The target is a DUF370 domain-containing protein from Clostridiaceae, and the binder is a 70-residue miniprotein.

Target sequence: MFLHLGENVAIPIKDIIGIFDIDSSMYGSDTAQFLRLAEEDGFVERITKEKPKSFVIAEVNKKSKIYLSQISSATLTKRSGIDYDL

Starting binder: SEEEEAVAFSRERFAKYGLADENGKATFSERGVEIAAEAFAEMEESGEDPDDALTALLRFLQKRQEKAKQ

Every structure and every effect described here was computed from models of the interface; nothing was measured at the bench.

Round 1 made two changes to the starting design: G to V at position 18, in a loop, and I to S at position 35, in the second helix. G18 only brushed the target's M26, while I35 packed against the target's I17. The pair scored below the starting design, which stayed the running best. Neither new residue held a steady contact, and the binder shifted on the target, losing V7's packing on Y84 among other contacts. A likely reason is that serine is too small and polar to replace isoleucine against I17, though the loop change may share the blame.

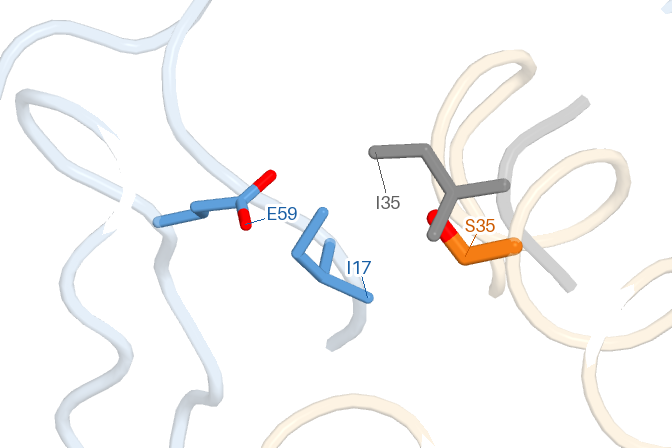
I to S at position 35, with the old side chain in gray, the new one in orange, and the target's I17 and E59 in blue. In every panel, a dashed line is a polar contact in that particular model; the discussion ignores those that don't recur across predictions.

Round 2 combined D to E at position 21, A to I at position 26 and R to A at position 31. Binder D21 sat in a loop near the target's M26 and L86. A26, on the binder's edge strand, packed on F20 and paired backbone to backbone with L86. R31, on the second helix, formed a salt bridge with E59 and reached the backbone of K14 and E59. The trio is predicted to bind far worse, and the running best stood. The model gave no reliable placement, so there are no new contacts to read. Alanine cannot carry R31's positive charge to E59, which may be part of the cause.

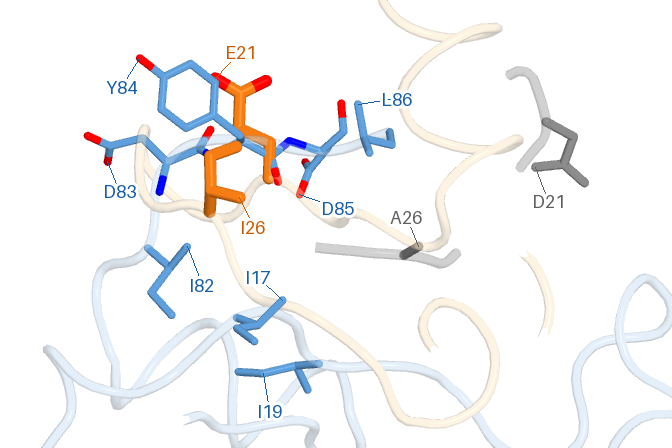
A to I at position 26 and D to E at position 21, laid onto the earlier design's pose, with target residues I17, I19 and I82 to L86.

Round 3 tried V to L at position 33, on the second helix, with D to N at position 52, in the loop before the third helix. V33 packed on the target's Y84; D52 had no steady partner. Computed binding went up, and the pair became the running best. L33 still packed on Y84, and N52 now lay against the target's D30. Losing a negative charge near the acidic D30 is a plausible help, but the two changes were not tested apart.

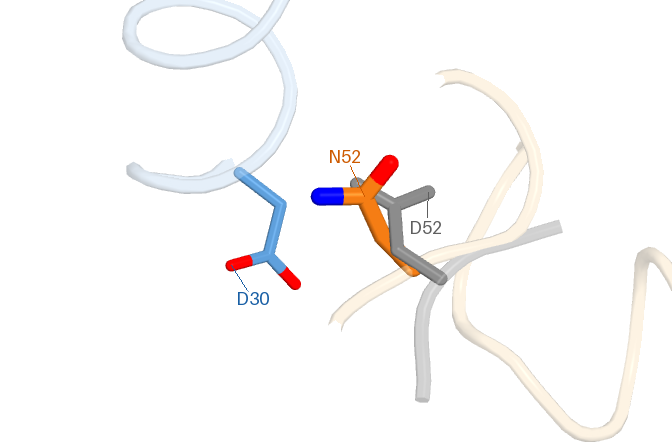
D to N at position 52, beside the target's D30.

Round 4 made a single change, G to L at position 32, on the second helix, where the glycine came close to the target's I17 with only a fleeting touch. The result was a large predicted loss, so the running best was kept. The modelled complex was too uncertain to yield contacts. Glycine has no side chain, and a bulky leucine probably does not fit in so tight a space.

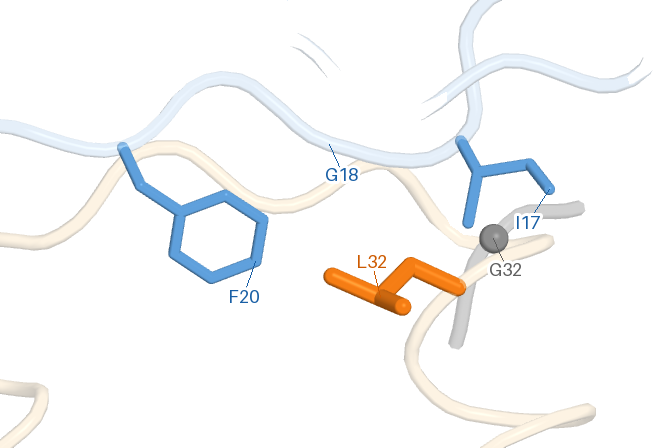
G to L at position 32, with the target's I17, G18 and F20.

Round 5 paired T to Q at position 27, on the edge strand, with L to M at position 57, on the third helix. T27 paired its backbone with the target's I19, hydrogen-bonded to D85, and packed on T77, I82 and D83. L57 made only passing contact with I17 and I57. This is predicted to bind worse, and the running best was unchanged. Q27 kept the backbone pairing but lost the hydrogen bond to D85 and the packing on I82 and D83; M57 still merely grazed I17. The longer glutamine seems to suit this spot less well than compact threonine, although R31 gained a salt bridge with D15.

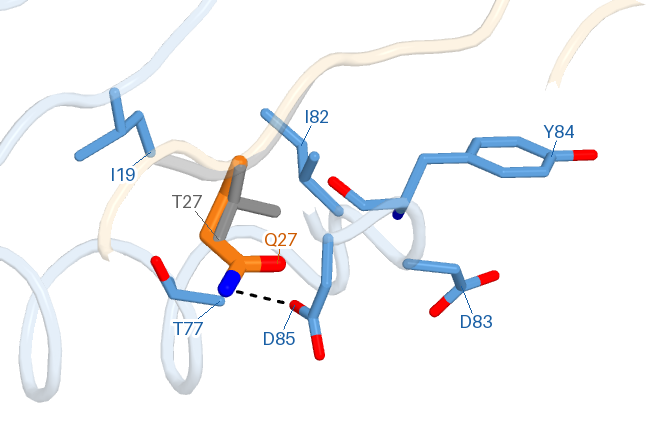
T to Q at position 27, with the target's I19, T77 and I82 to D85.

Round 6 changed E to Y at position 30, on the second helix, where the glutamate packed on the target's Y84. The change is predicted to be neutral, and the running best was retained. Y30 packed on Y84 as well. Two aromatic rings can pair favorably, but here the tyrosine replaced a contact that already existed, which may be why little moved.

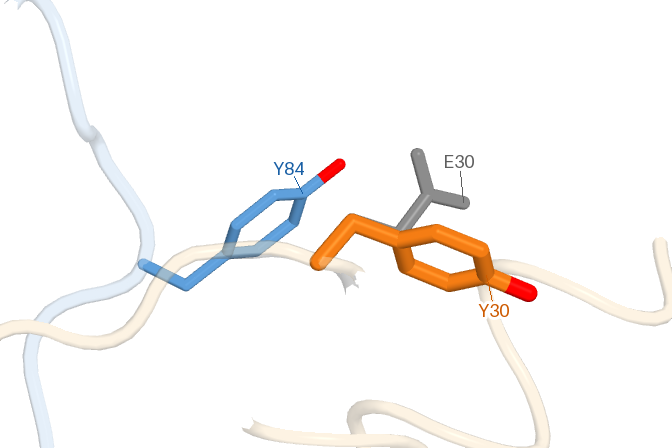
E to Y at position 30, facing the target's Y84.

Round 7 trimmed L to V at position 58, on the third helix, and changed V to I at position 7, on the first. L58 packed on the target's F34, A38 and F43, and V7 on Y84. The pair scored level with the running best, which was not replaced. I7 held on to Y84. V58, being shorter, kept F34 but gave up A38 and F43, while neighboring L54 picked up F55, perhaps balancing the loss.

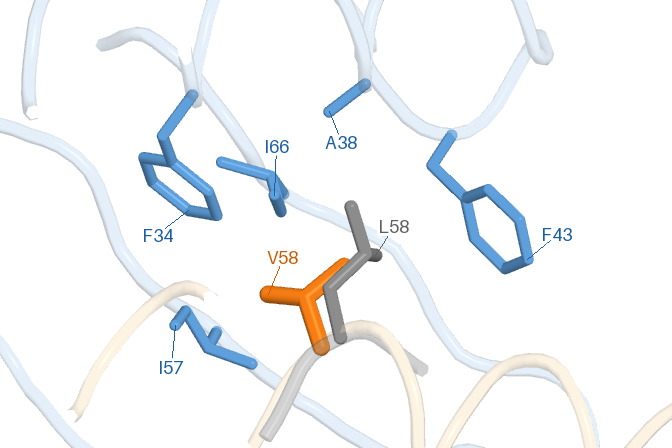
L to V at position 58, among the target's F34, A38, F43, I57 and I66.

Round 8 brought A to M at position 26, E to R at position 30 and L to K at position 33. In the running best, A26 packed on the target's F20 and L86 and paired its backbone with L86, while E30 and L33 both packed on Y84. Computed binding went down, and the running best carried on. M26 kept only F20, R30 found no steady partner, and K33 moved to L86. V7 also lost Y84, and R11 lost its contacts with D85 and L86. Trading greasy L33 for a charged lysine beside Y84 may have hurt, but the three changes cannot be separated.

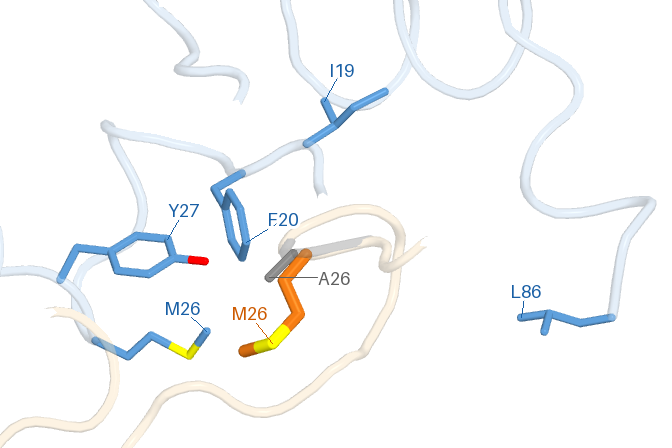
A to M at position 26, with the target's I19, F20, M26, Y27 and L86.

Round 9 set L to R at position 19, in a loop, alongside L to Y at position 57 and R to Q at position 64, both on the third helix. L19 packed on the target's F20, L57 barely met I17 and I57, and R64 formed a salt bridge with E59 while lying near the like-charged K62. The trio is predicted to be strongly deleterious, leaving the running best in place. None of the new residues settled on the target, and the binder shifted, with F28 losing I17 and G18. Uncharged glutamine cannot replace the salt bridge to E59, one probable contributor.

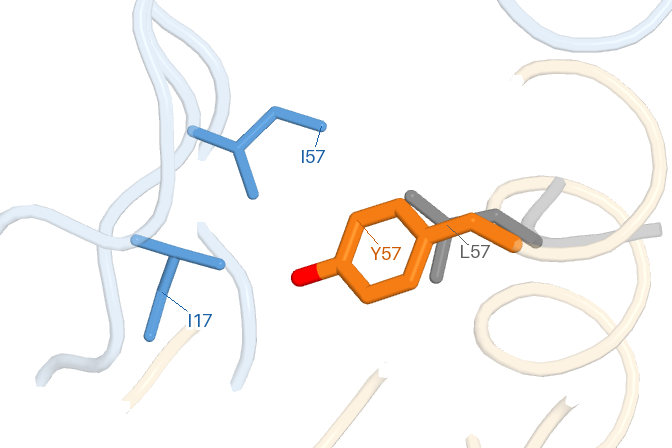
L to Y at position 57, with the old binder laid onto the new pose and the target's I17 and I57 shown.

Round 10 combined F to V at position 28, on the edge strand, with L to W at position 54 and Q to H at position 65, both on the third helix. F28 packed on the target's I17, G18, F20 and L86 and paired its backbone with Y84. L54 packed on F20 and F34; Q65 packed on K63 and hydrogen-bonded to the backbone of S64. The result was a predicted loss, and the running best remained. V28 kept the backbone pairing but let go of I17 and G18, as expected of a smaller side chain. W54 added F55 and a hydrogen bond to T31, while H65 turned to F43. Extra contacts at position 54 did not rescue the set.

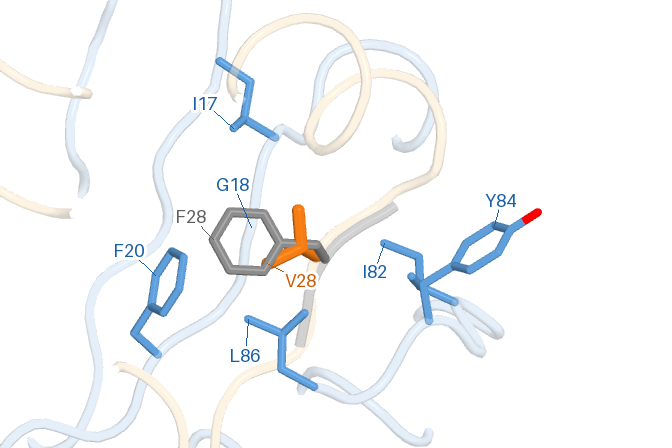
F to V at position 28, with the target's I17, G18, F20, I82, Y84 and L86.

Round 11 stayed on the third helix: L to I at position 54, L to M at position 58 and R to K at position 64. The old residues met the target's F20 and F34, then F34, A38 and F43, then E59. Together the changes scored below the running best, which was kept. I54 moved to F20, Y27 and F55, M58 to F34, I57 and I66, and K64 preserved the salt bridge with E59. Hydrophobic character and charge were all maintained, so the contacts do not clearly explain the drop.

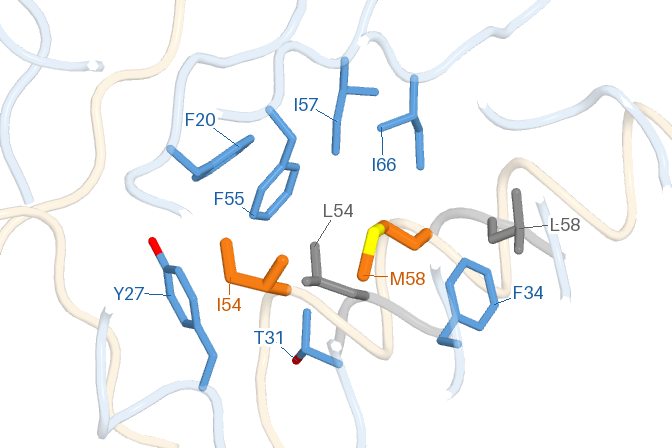
L to M at position 58 and L to I at position 54, with the target's F20, Y27, T31, F34, F55, I57 and I66.

Round 12 changed R to Q at position 11, on the first helix, D to Q at position 21, and G to M at position 32. R11 hydrogen-bonded to the backbone of the target's D85 and packed on L86; binder D21 skimmed Y27, and G32 skimmed I17. This set is predicted to bind far worse, so the running best held. Again no dependable arrangement emerged to give contacts. As with leucine in round 4, a long side chain in place of G32 is a reasonable suspect, though two charges were also removed.

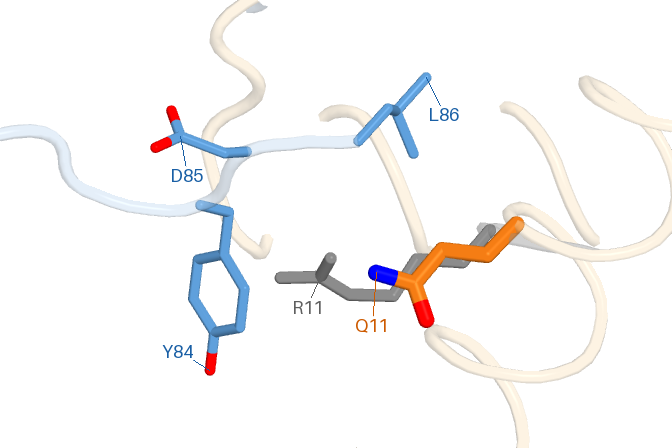
R to Q at position 11, near the target's Y84, D85 and L86.

Round 13 tested position 54 alone, L to A, where the leucine packed on the target's F20 and F34. Computed binding fell, and the running best was not displaced. A54 touched F34 but no longer F20. Alanine is probably too small to fill the space between these rings, and a new hydrogen bond from T27 to T77 did not make up for it.

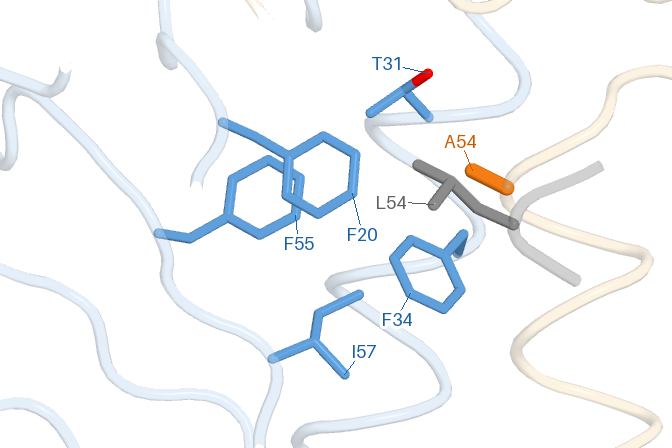
L to A at position 54, with the target's F20, T31, F34, F55 and I57.

Round 14 made A to S at position 26, F to L at position 28 and A to P at position 68, near the end of the third helix. A26 and F28 packed and paired as before, and A68 packed on the target's K62. The trio is predicted to be deleterious, and the running best survived. S26 kept F20 and bonded to the backbone of the target's D21, but its pairing with L86 disappeared. L28 kept I17 and F20 but lost the pairing with Y84, and P68 touched nothing steadily. Losing strand pairing on both sides of T27 is a likely cost.

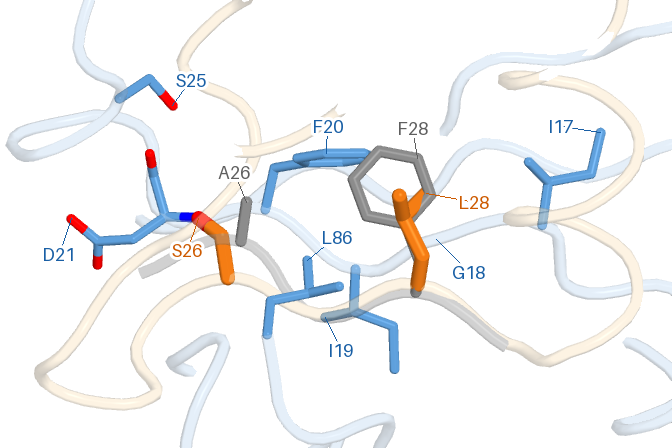
F to L at position 28 and A to S at position 26, with the target's I17 to D21, S25 and L86.

Round 15 tried F to Y at position 14, on the first helix, and A to L at position 20, in the following loop. F14 packed on the target's L86, and A20 barely reached it. The pair scored below the running best, which stayed. Y14 still packed on L86, but L20 found no steady contact; elsewhere R11 lost the backbone of D85 and F28 lost I17. Tyrosine's polar hydroxyl may be less welcome near greasy L86, though the contacts do not settle which change mattered.

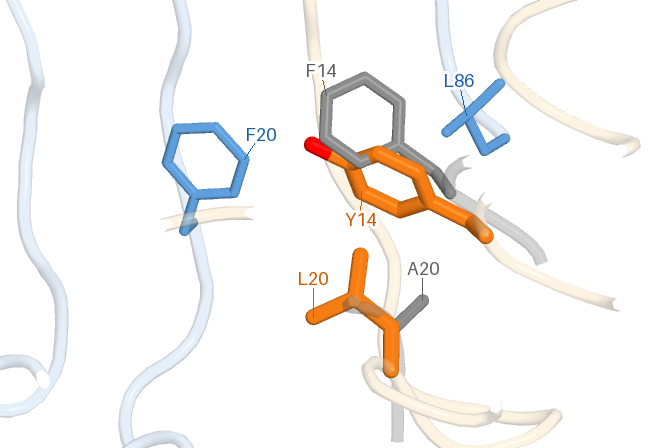
F to Y at position 14 and A to L at position 20, with the target's F20 and L86.

Round 16 combined E to T at position 30, L to M at position 33 and Q to A at position 62, on the third helix. E30 and L33 packed on the target's Y84, and Q62 on F43. A predicted gain followed, and all three changes entered the running best. T30 hardly met Y84 and A62 met nothing steadily, but M33 covered both Y84 and L86, and R31 regained the backbone of E59. Methionine's long, flexible, greasy side chain may explain some of the benefit; the shares remain unknown.

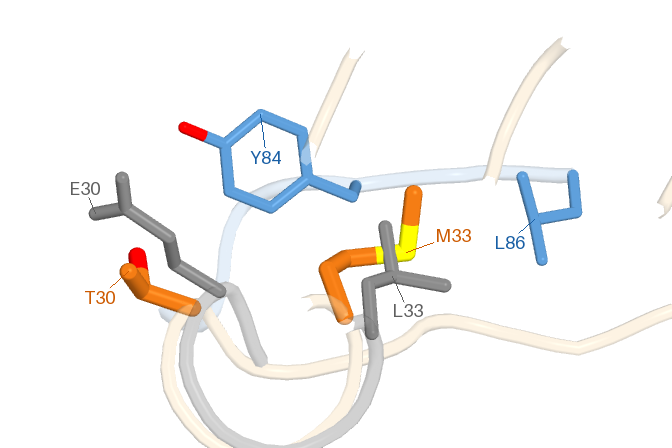
L to M at position 33 and E to T at position 30, with the target's Y84 and L86.

Round 17 returned to position 62 with A to K, starting from an alanine that had no steady partner. Computed binding went up again, making this the running best. K62 formed a salt bridge with the target's D41 and packed on D41 and F43. Opposite charges offer a straightforward explanation, and since this change stood alone, the gain belongs to it.

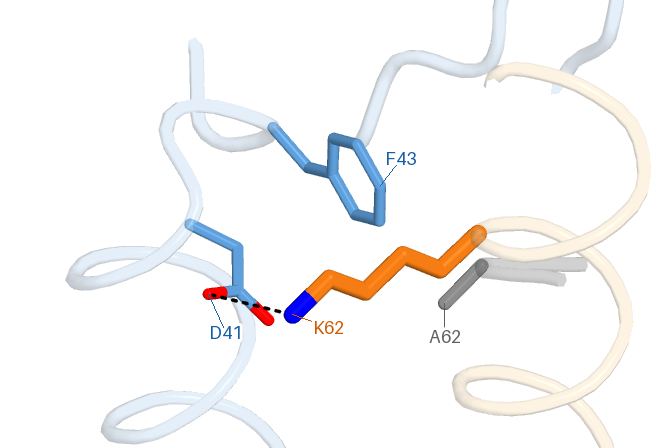
A to K at position 62, with the target's D41 and F43.

Round 18 changed T to E at position 55, on the third helix, where the threonine just grazed the target's F34 and L37. It is predicted to be beneficial and became the running best. E55 itself made no steady contact, and the one new feature, a hydrogen bond from S29 to the backbone of I17, lies elsewhere. The contacts do not explain this gain.

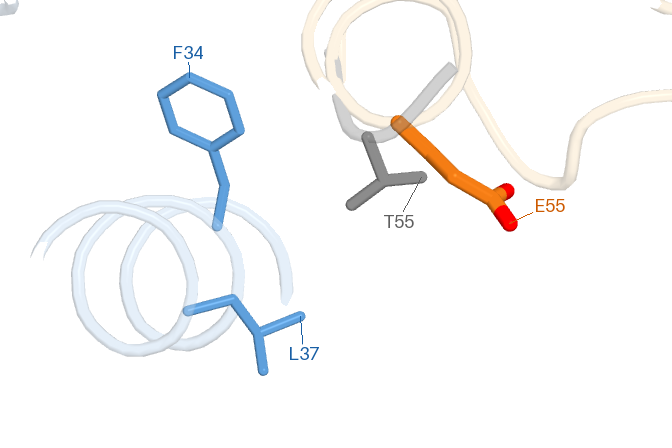
T to E at position 55, near the target's F34 and L37.

The overall best is therefore the round 18 design, which differs from the start by E to T at 30, V to M at 33, D to N at 52, T to E at 55 and Q to K at 62. It is predicted to bind far better than the starting design.

Final binder: SEEEEAVAFSRERFAKYGLADENGKATFSTRGMEIAAEAFAEMEESGEDPDNALEALLRFLKKRQEKAKQ

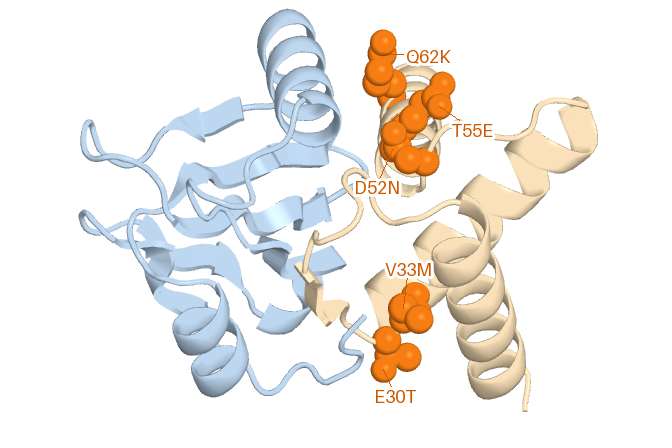
The whole final complex, with the target in pale blue, the binder in pale orange, and the side chains that differ from the start as orange spheres.

What the predictions favor, then, is a binder that meets this target with greasy side chains in the middle and well-placed positive charges around them. Position 54 wants leucine against F20 and F34: alanine alone lost ground, and isoleucine and tryptophan appeared only in losing sets. Position 28 seems to want phenylalanine, and position 35 isoleucine against I17, though their replacements were never tested alone. Position 33 favors a greasy residue on Y84, with methionine in the best design. Position 58 tolerated valine.

Among the charges, lysine at 62 facing D41 has the clearest support. Arginines at 31 and 64 both pair with the target's E59, and the sets that removed either charge fared far worse, though other changes came with them. On the edge strand, small A26 and T27 accompany the backbone pairing, and larger residues there came only in losing sets. Position 30 is more forgiving, accepting tyrosine without loss and threonine within a winning set.

The main thing to avoid is bulk at G32: leucine alone was predicted to be severely damaging, and methionine appeared in another heavy loss. The glutamate at 55 is worth keeping on the strength of its prediction, but without a contact to explain it, it should not be made into a rule.